The target was the (S)-ureidoglycine aminohydrolase cupin domain-containing protein.

Target sequence: MTISLNAGSLSSAELEDKKELAPPTAAPLGGPMQTRSRRIFTSDDDRIISGTWECEPGESAWDFSDRGEVIHVLSGRMTCEEKNGTTTEVGPGTTAVFPIGWQGTWTIHETLRKVFVIYR

Starting nanobody, numbered sequentially: EVQLVESGGGVVQPGGSLRLSCAASGFKNGWYTLSWVRQAPGKGPEWVSSIGGRRKKEMYADSVKGRFTISRDNSKNTLYLQMNSLRPEDTALYYCAKDFWYVFFLDRSSQGTLVTVSS

This is the structural model for those sequences.
């Protein structure tokens, strides 16, 4: 059976899981960063998890030791800096892949909404 | 079906110790990140500690560092939290979660285990 959700048309209220950004997701490097999210799919073998996520501006440390992640950004902008210096600009329409083992920072400049797919 | 069942809570005096357990079933491998999360009365959920599946990297909230120790026994599918030097502010319902990335409350099906720290 097909599961579908238009992530672009979700209201903020429909992203019902409201939490401060915290481990194990990522570690804020400055003050609190509020998030909201909604998971829509977990595969039967637990290798794929997908949903929609929003986060306020701020800088955070990300460690993908136990997962990889594909994102597609719907709104907002961020700069991703890999631990050994490579930077990538990410904004609306960008698809980015953080392979398993990726470590670095995300600097979110404007409240960012994305679709995410966690894989392992 | 994934199931997570917490136990080991109770009433202790400040400075006391408790060891929480989380029995997990429905998992086929030990690759998942497992977490302890707590919720005090009238408060939102608070992440406490996590342990990675493959590399077993331990992570702790600043409020519990040095007092709590997370561990897992993959042969028994069991997650543990050793809580020492307990304080009244540690009073909360404690529960465990699998792959607690982005989402804290989507499908919590267990009641958790209550820890009360009081004189």
């Amino acid at each position: 059976m097909t599961i579908s959700l238009n992530a672009g048309s979700l209201s903020s209220a429909e992203l019902e899981d409201k939490k401060e950004l915290a481990p194990p997701t990522a570690a804020p490097l400055g003050g609190p960063m509020q998030t909201r999210s909604r998971r829509i799919f977990t595969s039967d073998d637990d290798r794929i998890i997908s949903g929609t996520w929003e986060c306020e501006p701020g800088e955070s440390a990300w460690d993908f030791s136990d997962r990889g992640e594909v994102i597609h950004v719907l709104s907002g902008r961020m700069t991703c800096e890999e631990k050994n210096g490579t930077t990538t600009e990410v904004g609306p329409g960008t698809t980015a892949v953080f392979p398993i083992g990726w470590q670095g920072t995300w600097t979110i400049h404007e409240t960012l909404r994305k679709v995410f797919v966690i894989y392992r | 079906e994934v199931q997570l069942v917490e136990s080991g809570g109770g009433v202790v005096q400040p400075g006391g110790s408790l060891r929480l357990s989380c029995a997990a079933s429905g998992f086929k491998n030990g690759w998942y990140t497992l977490s302890w999360v707590r919720q005090a009365p009238g408060k939102g959920p608070e992440w406490v500690s996590s342990i990675g599946g493959r590399r077993k990297k331990e992570m702790y909230a600043d409020s519990v560092k040095g007092r709590f120790t997370i561990s897992r026994d993959n042969s028994k599918n069991t997650l543990y939290l050793q809580m020492n030097s307990l304080r009244p502010e540690d009073t909360a319902l404690y529960y465990c979660a699998k792959d607690f990335w982005y989402v804290f409350f989507l499908d919590r099906s267990s009641q958790g285990t209550l820890v009360t720290v009081s004189s």

All structures and changes in binding described here were computed by a model, and none was measured.

## Tyr32→Gln/Arg55→Tyr

In the starting nanobody, the first template, Tyr32 hydrogen-bonded to target Asp46 and lay against Arg120, while binder Arg55 grazed target Ser65 and Asp66. With both replaced, the binder was predicted to fall far short of the template. No reliable pose emerged to show which replacement mattered.

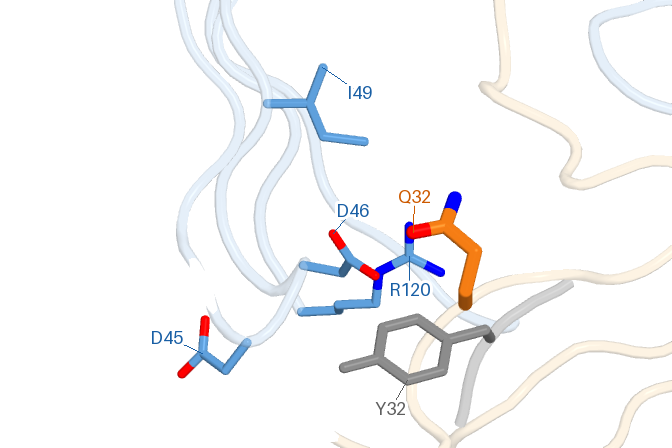
Tyr32→Gln near target Asp46 and Arg120, with the old side chain gray, the new one orange and target residues blue. In every panel, a dashed line is a polar contact in that particular model; the text goes by what most predictions agree on, which may be fewer bonds.

## Asp99→Lys/Trp101→Asn

Binder Asp99 formed a salt bridge with target Arg120, and Trp101 packed against target Pro24, Ile49, Arg67, Ile118 and Arg120. Modelled binding dropped steeply, and the variant could not be placed with confidence. Charge reversal beside an arginine and loss of a broad aromatic surface were both plausible causes.

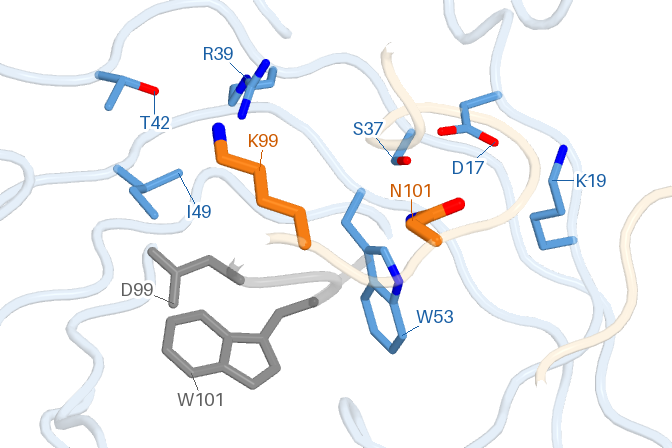
Asp99→Lys/Trp101→Asn laid onto the template pose, with target Lys19, Arg39 and Ile49.

## Asp99→His/Tyr102→Leu

Binder Asp99 paired with target Arg120. The ring of binder Tyr102 sat among target Trp53, Trp62, Phe116 and Ile118, its hydroxyl bonding to Glu69 and Lys114. The variant was computed to bind far less favorably than the template and had no dependable pose. Leucine offers neither ring nor hydroxyl, although losing the salt bridge may also have counted.

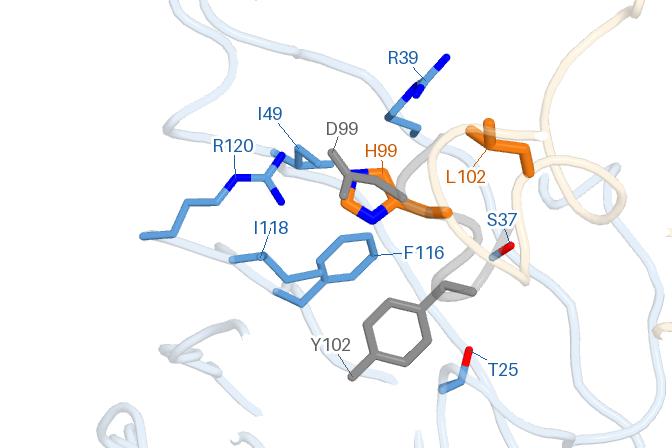
Asp99→His/Tyr102→Leu laid onto the template pose, with target Phe116, Ile118 and Arg120.

## Trp31→Asp/Arg54→Val

Binder Trp31 rested on target Arg47, and Arg54 only brushed target Asp66. The replacements tightened the predicted hold, and this variant became the template.

Asp31 formed a salt bridge with target Arg47 and backbone hydrogen bonds with Asp45 and Arg120, while Val54 made little contact. Placing an acid near two arginines probably outweighed losses elsewhere, including the bridge from binder Lys57 to target Asp63, but neither replacement was tested alone.

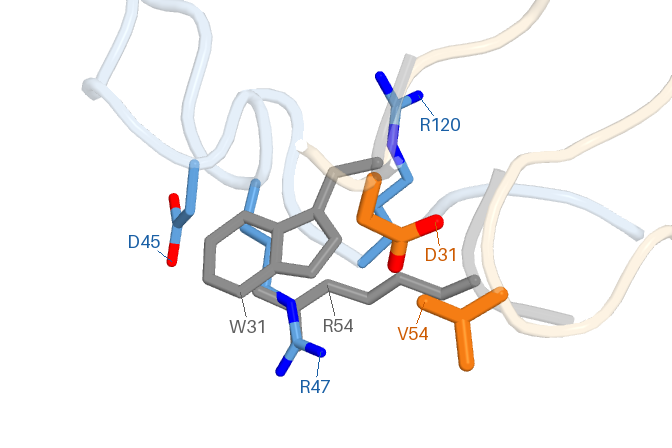
Trp31→Asp/Arg54→Val with target Asp45, Arg47 and Arg120, the old binder laid onto the new pose.

## Gly30→Arg/Trp101→Gln

Binder Gly30 skimmed target Asp45 and Asp46, whereas Trp101 covered a patch including target Pro24, Ile49, Arg67 and Ile118. Carrying both replacements, the binder was expected to underperform the template badly. Its pose was uncertain, but this second failure without Trp101 suggested that a smaller amide could not stand in for the indole.

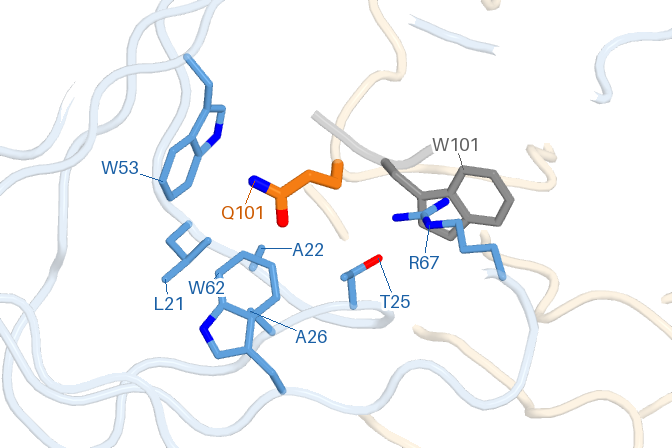
Trp101→Gln with target Trp53, Trp62 and Arg67.

## Gly30→Tyr/Tyr102→Trp

Binder Gly30 lay at the edge of the interface, and Tyr102 occupied the target's aromatic pocket. Computed binding moved sharply downward, with no trustworthy pose. Tryptophan may have been too bulky, and it lacked the hydroxyl that reached target Glu69 and Lys114, though a cost from replacing glycine could not be excluded.

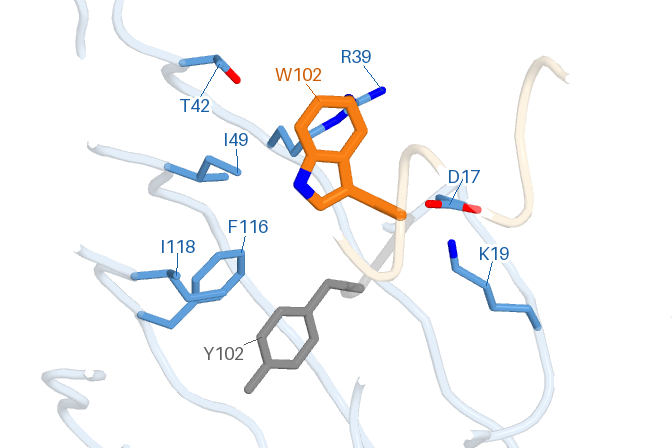
Tyr102→Trp with target Ile49, Phe116 and Ile118.

## Asp99→Trp/Leu106→Asp

Binder Asp99 bridged to target Arg120 despite the nearby negative charge of Asp46, and binder Leu106 had no steady partner. The variant was predicted to bind less favorably than the template.

Trp99 lay against target Pro24, and new salt bridges joined Asp106 to target Arg39 and binder Asp31 to target Arg120. These gains apparently did not repay the loss of the original ion pair or of the leucine.

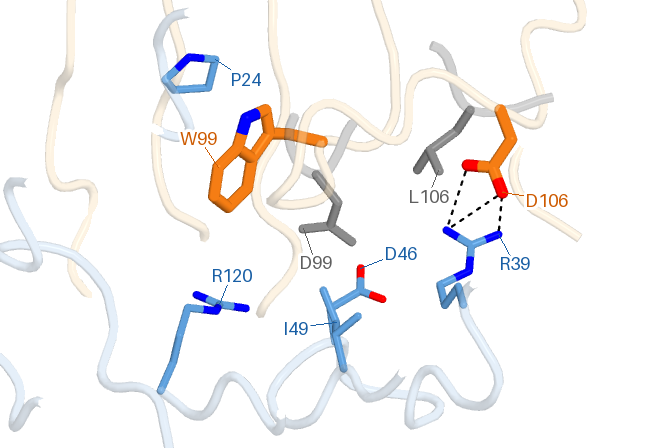
Asp99→Trp/Leu106→Asp with target Pro24, Arg39 and Arg120.

## Val103→Tyr

Binder Val103 made glancing contact with target Asp17, Lys19 and Arg39. Tyrosine left the predicted hold looser.

The new ring reached target Phe116, but binder Asp31 lost its backbone hydrogen bonds and Tyr32 left target Asp46. Accommodating the large side chain may have disturbed the fit elsewhere without satisfying the nearby charges.

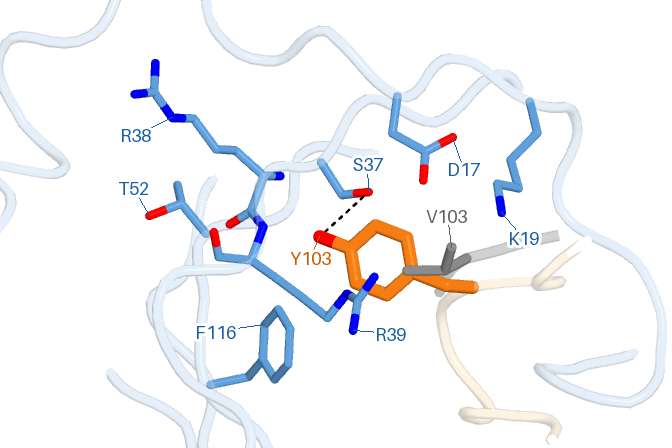
Val103→Tyr with target Asp17, Lys19, Arg39 and Phe116.

## Arg55→Asp

In this template, binder Arg55 formed a salt bridge with target Asp66. With aspartate there, the binder was predicted to trail the template.

Asp55 found no lasting partner, the pose shifted, and binder Asp31 lost its bridge to target Arg47. The acidic target loop probably disfavored another negative charge.

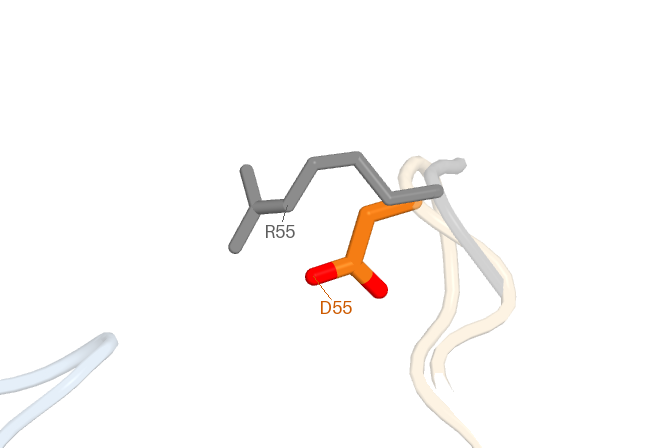
Arg55→Asp, the old binder laid onto the new pose, with no target residue near enough to draw.

## Val103→His

Binder Val103 still sat loosely beside target Asp17, Lys19 and Arg39. Histidine moved the modelled binding upward, and the variant became the template.

His103 hydrogen-bonded to target Asp17 and Arg39 and packed against Lys19. A compact ring able to donate and accept hydrogen bonds seemed to suit these mixed charges better than valine or the longer tyrosine.

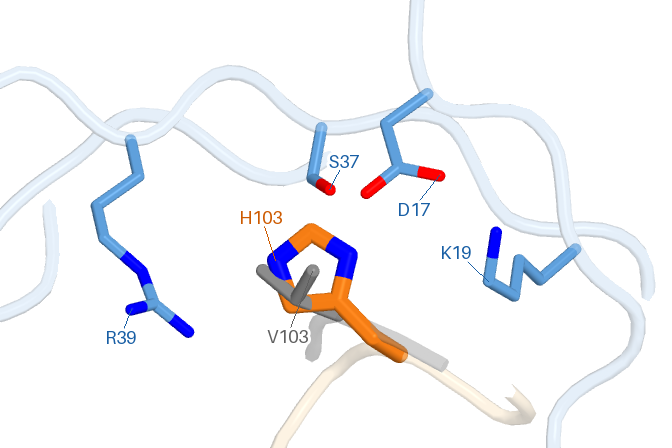
Val103→His with target Asp17, Lys19 and Arg39.

## Tyr32→Arg/Gly52→Ser

Binder Tyr32 now leaned on target Asp46 without a hydrogen bond, and Gly52 scarcely reached target Asp66. Simulations of the complex predicted far more favorable binding for the variant, and it was carried forward as the template.

Arg32 formed a salt bridge with target Asp46 and lay against Arg120 despite their like charges. Ser52 remained peripheral, but binder Thr33 and Ser50 settled onto target Pro24, and Thr33 gained a backbone hydrogen bond to target Asp66. The new ion pair was a likely contributor, although its effect was not separated from that of serine.

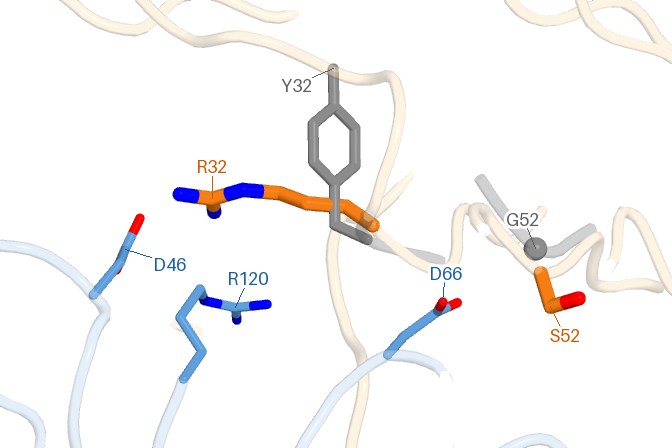
Tyr32→Arg/Gly52→Ser with target Asp46, Asp66 and Arg120, the old binder laid onto the new pose.

## Lys98→Asn

Binder Lys98 also formed a salt bridge with target Asp46. This single replacement left the computed hold much looser, and no pose could be assigned reliably. Short, neutral asparagine presumably could not preserve the pairing.

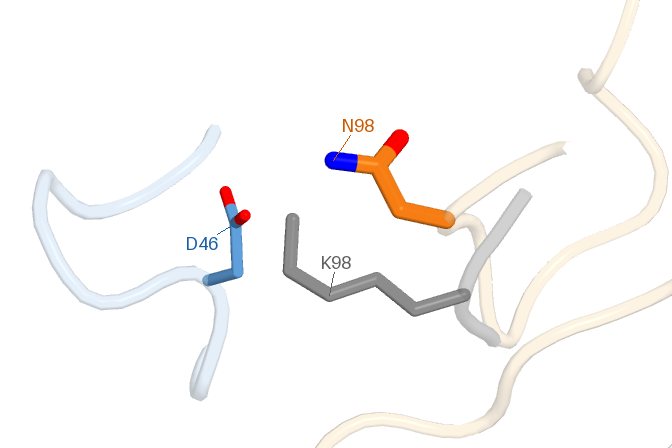
Lys98→Asn with target Asp46.

## Met59→Ile/Phe105→Lys

Binder Met59 covered target Pro23 and Pro24, while Phe105 lightly touched target Arg39. With this pair of replacements, the binder was predicted to lag far behind the template.

Ile59 retained only Pro23, and Lys105 made a backbone hydrogen bond to Arg39. Binder Ser50 and Leu106 lost their packing against target Pro24 and Ile49, respectively. Reduced nonpolar contact, or a positive charge near Arg39, could have been responsible.

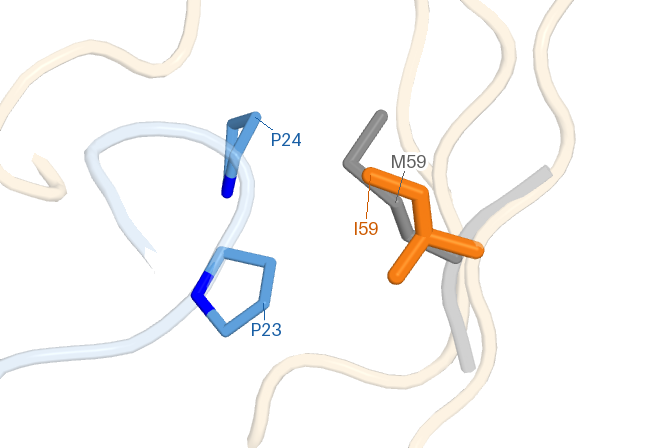
Met59→Ile with target Pro23 and Pro24.

## Ser35→Val/Phe100→Thr

Binder Phe100 packed against target Pro24, which Ser35 just reached. Predicted binding fell sharply, leaving the pose unresolved. Aromatic rings pack well against proline, so losing phenylalanine was a reasonable explanation, though Val35 may have contributed.

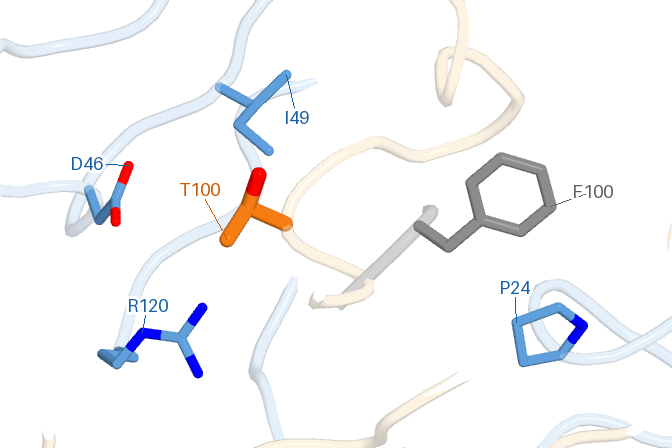
Phe100→Thr laid onto the template pose, with target Pro24 and Ile49.

## Arg55→Gly

Binder Arg55 now bridged to target Asp63 and lay along Ser65 and Gln103, near the like-charged Lys83. The variant was computed to bind much less favorably than the template.

Gly55 made no stable contact, and binder Ser50 left target Pro24. As with aspartate, removing a long positive side chain from beside the target's acidic loop was the probable cost.

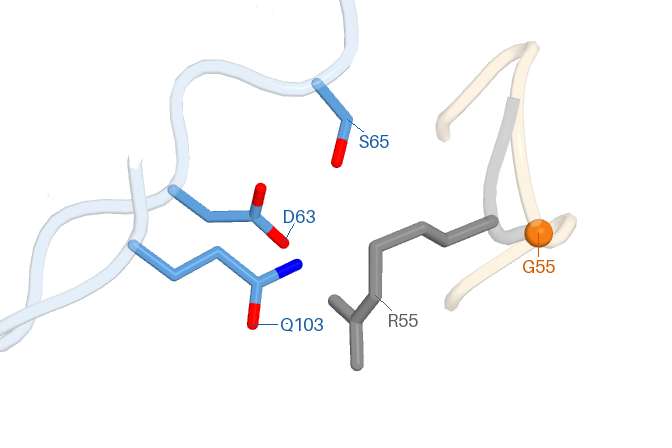
Arg55→Gly with target Asp63, Ser65 and Gln103.

## His103→Tyr

In the current template, binder His103 packed against target Lys19, made a backbone hydrogen bond with it, and bonded to the backbone of target Pro23. Tyrosine greatly loosened the predicted hold.

Tyr103 merely brushed Lys19, and binder Trp101 lost contact with target Asp66. The position appeared to need histidine's size and bonding geometry more than aromaticity alone.

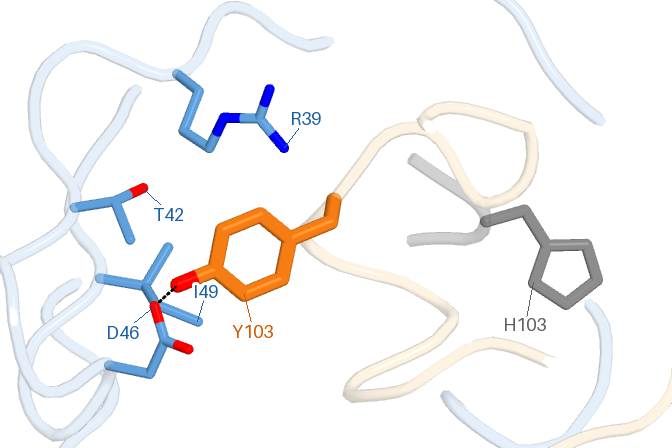
His103→Tyr with target Arg39, Thr42 and Ile49, the old binder laid onto the new pose.

## Gly30→Ser/Arg32→Tyr

Binder Gly30 had no persistent contact, while Arg32 paired with target Asp46. With both replaced, the binder was expected to perform far below the template.

Ser30 remained unengaged, and Tyr32 touched target Arg120 without replacing the salt bridge. Because binder Ser52 was retained, the result supported a role for Arg32 in the earlier gain, although Ser30 might have altered the loop.

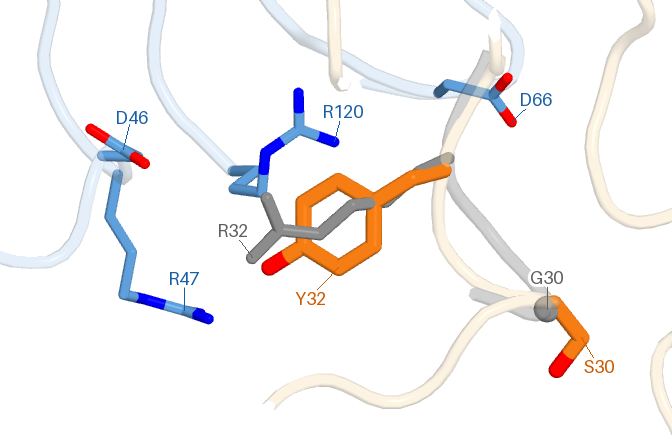
Gly30→Ser/Arg32→Tyr with target Asp46, Arg47 and Arg120.

## What the predictions favored

The best design carried Trp31→Asp/Tyr32→Arg/Gly52→Ser/Arg54→Val/Val103→His and was predicted to bind far better than the starting nanobody, with a confidently modelled interface.

Final sequence: EVQLVESGGGVVQPGGSLRLSCAASGFKNGDRTLSWVRQAPGKGPEWVSSISGVRKKEMYADSVKGRFTISRDNSKNTLYLQMNSLRPEDTALYYCAKDFWYHFFLDRSSQGTLVTVSS

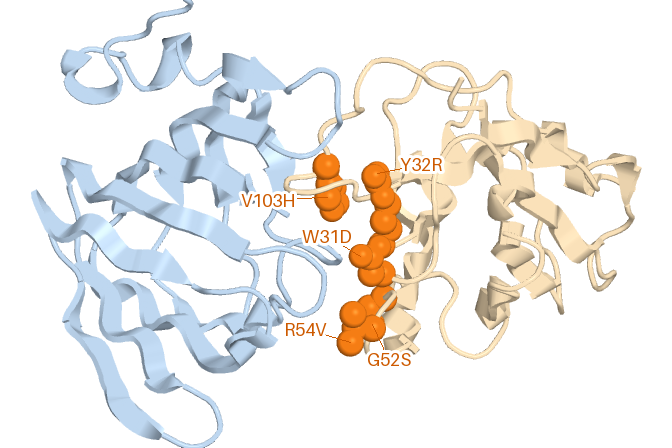
The final complex, with the target pale blue, the binder pale orange and side chains that differ from the start as orange spheres.

The predictions favored an aromatic center on the binder: Phe100 against target Pro24, Trp101 spanning target Pro24, Arg67 and Ile118, and Tyr102 in the aromatic pocket, bonded to target Glu69 and Lys114. Binder Trp47 and Met59 added nonpolar cover over target Pro23 and Pro24. Support for these positions came from contacts and paired replacements only.

Around that center, the model preferred complementary charges, with binder Arg32 and Lys98 at target Asp46, Arg55 at target Asp63, and Asp99 at target Arg120. Single replacements gave the clearest evidence, favoring long basic side chains at binder positions 55 and 98 and a compact, polar histidine at 103. The changes to avoid, by these predictions, were removing or reversing the paired charges, resizing the central aromatics, and placing tyrosine at 103.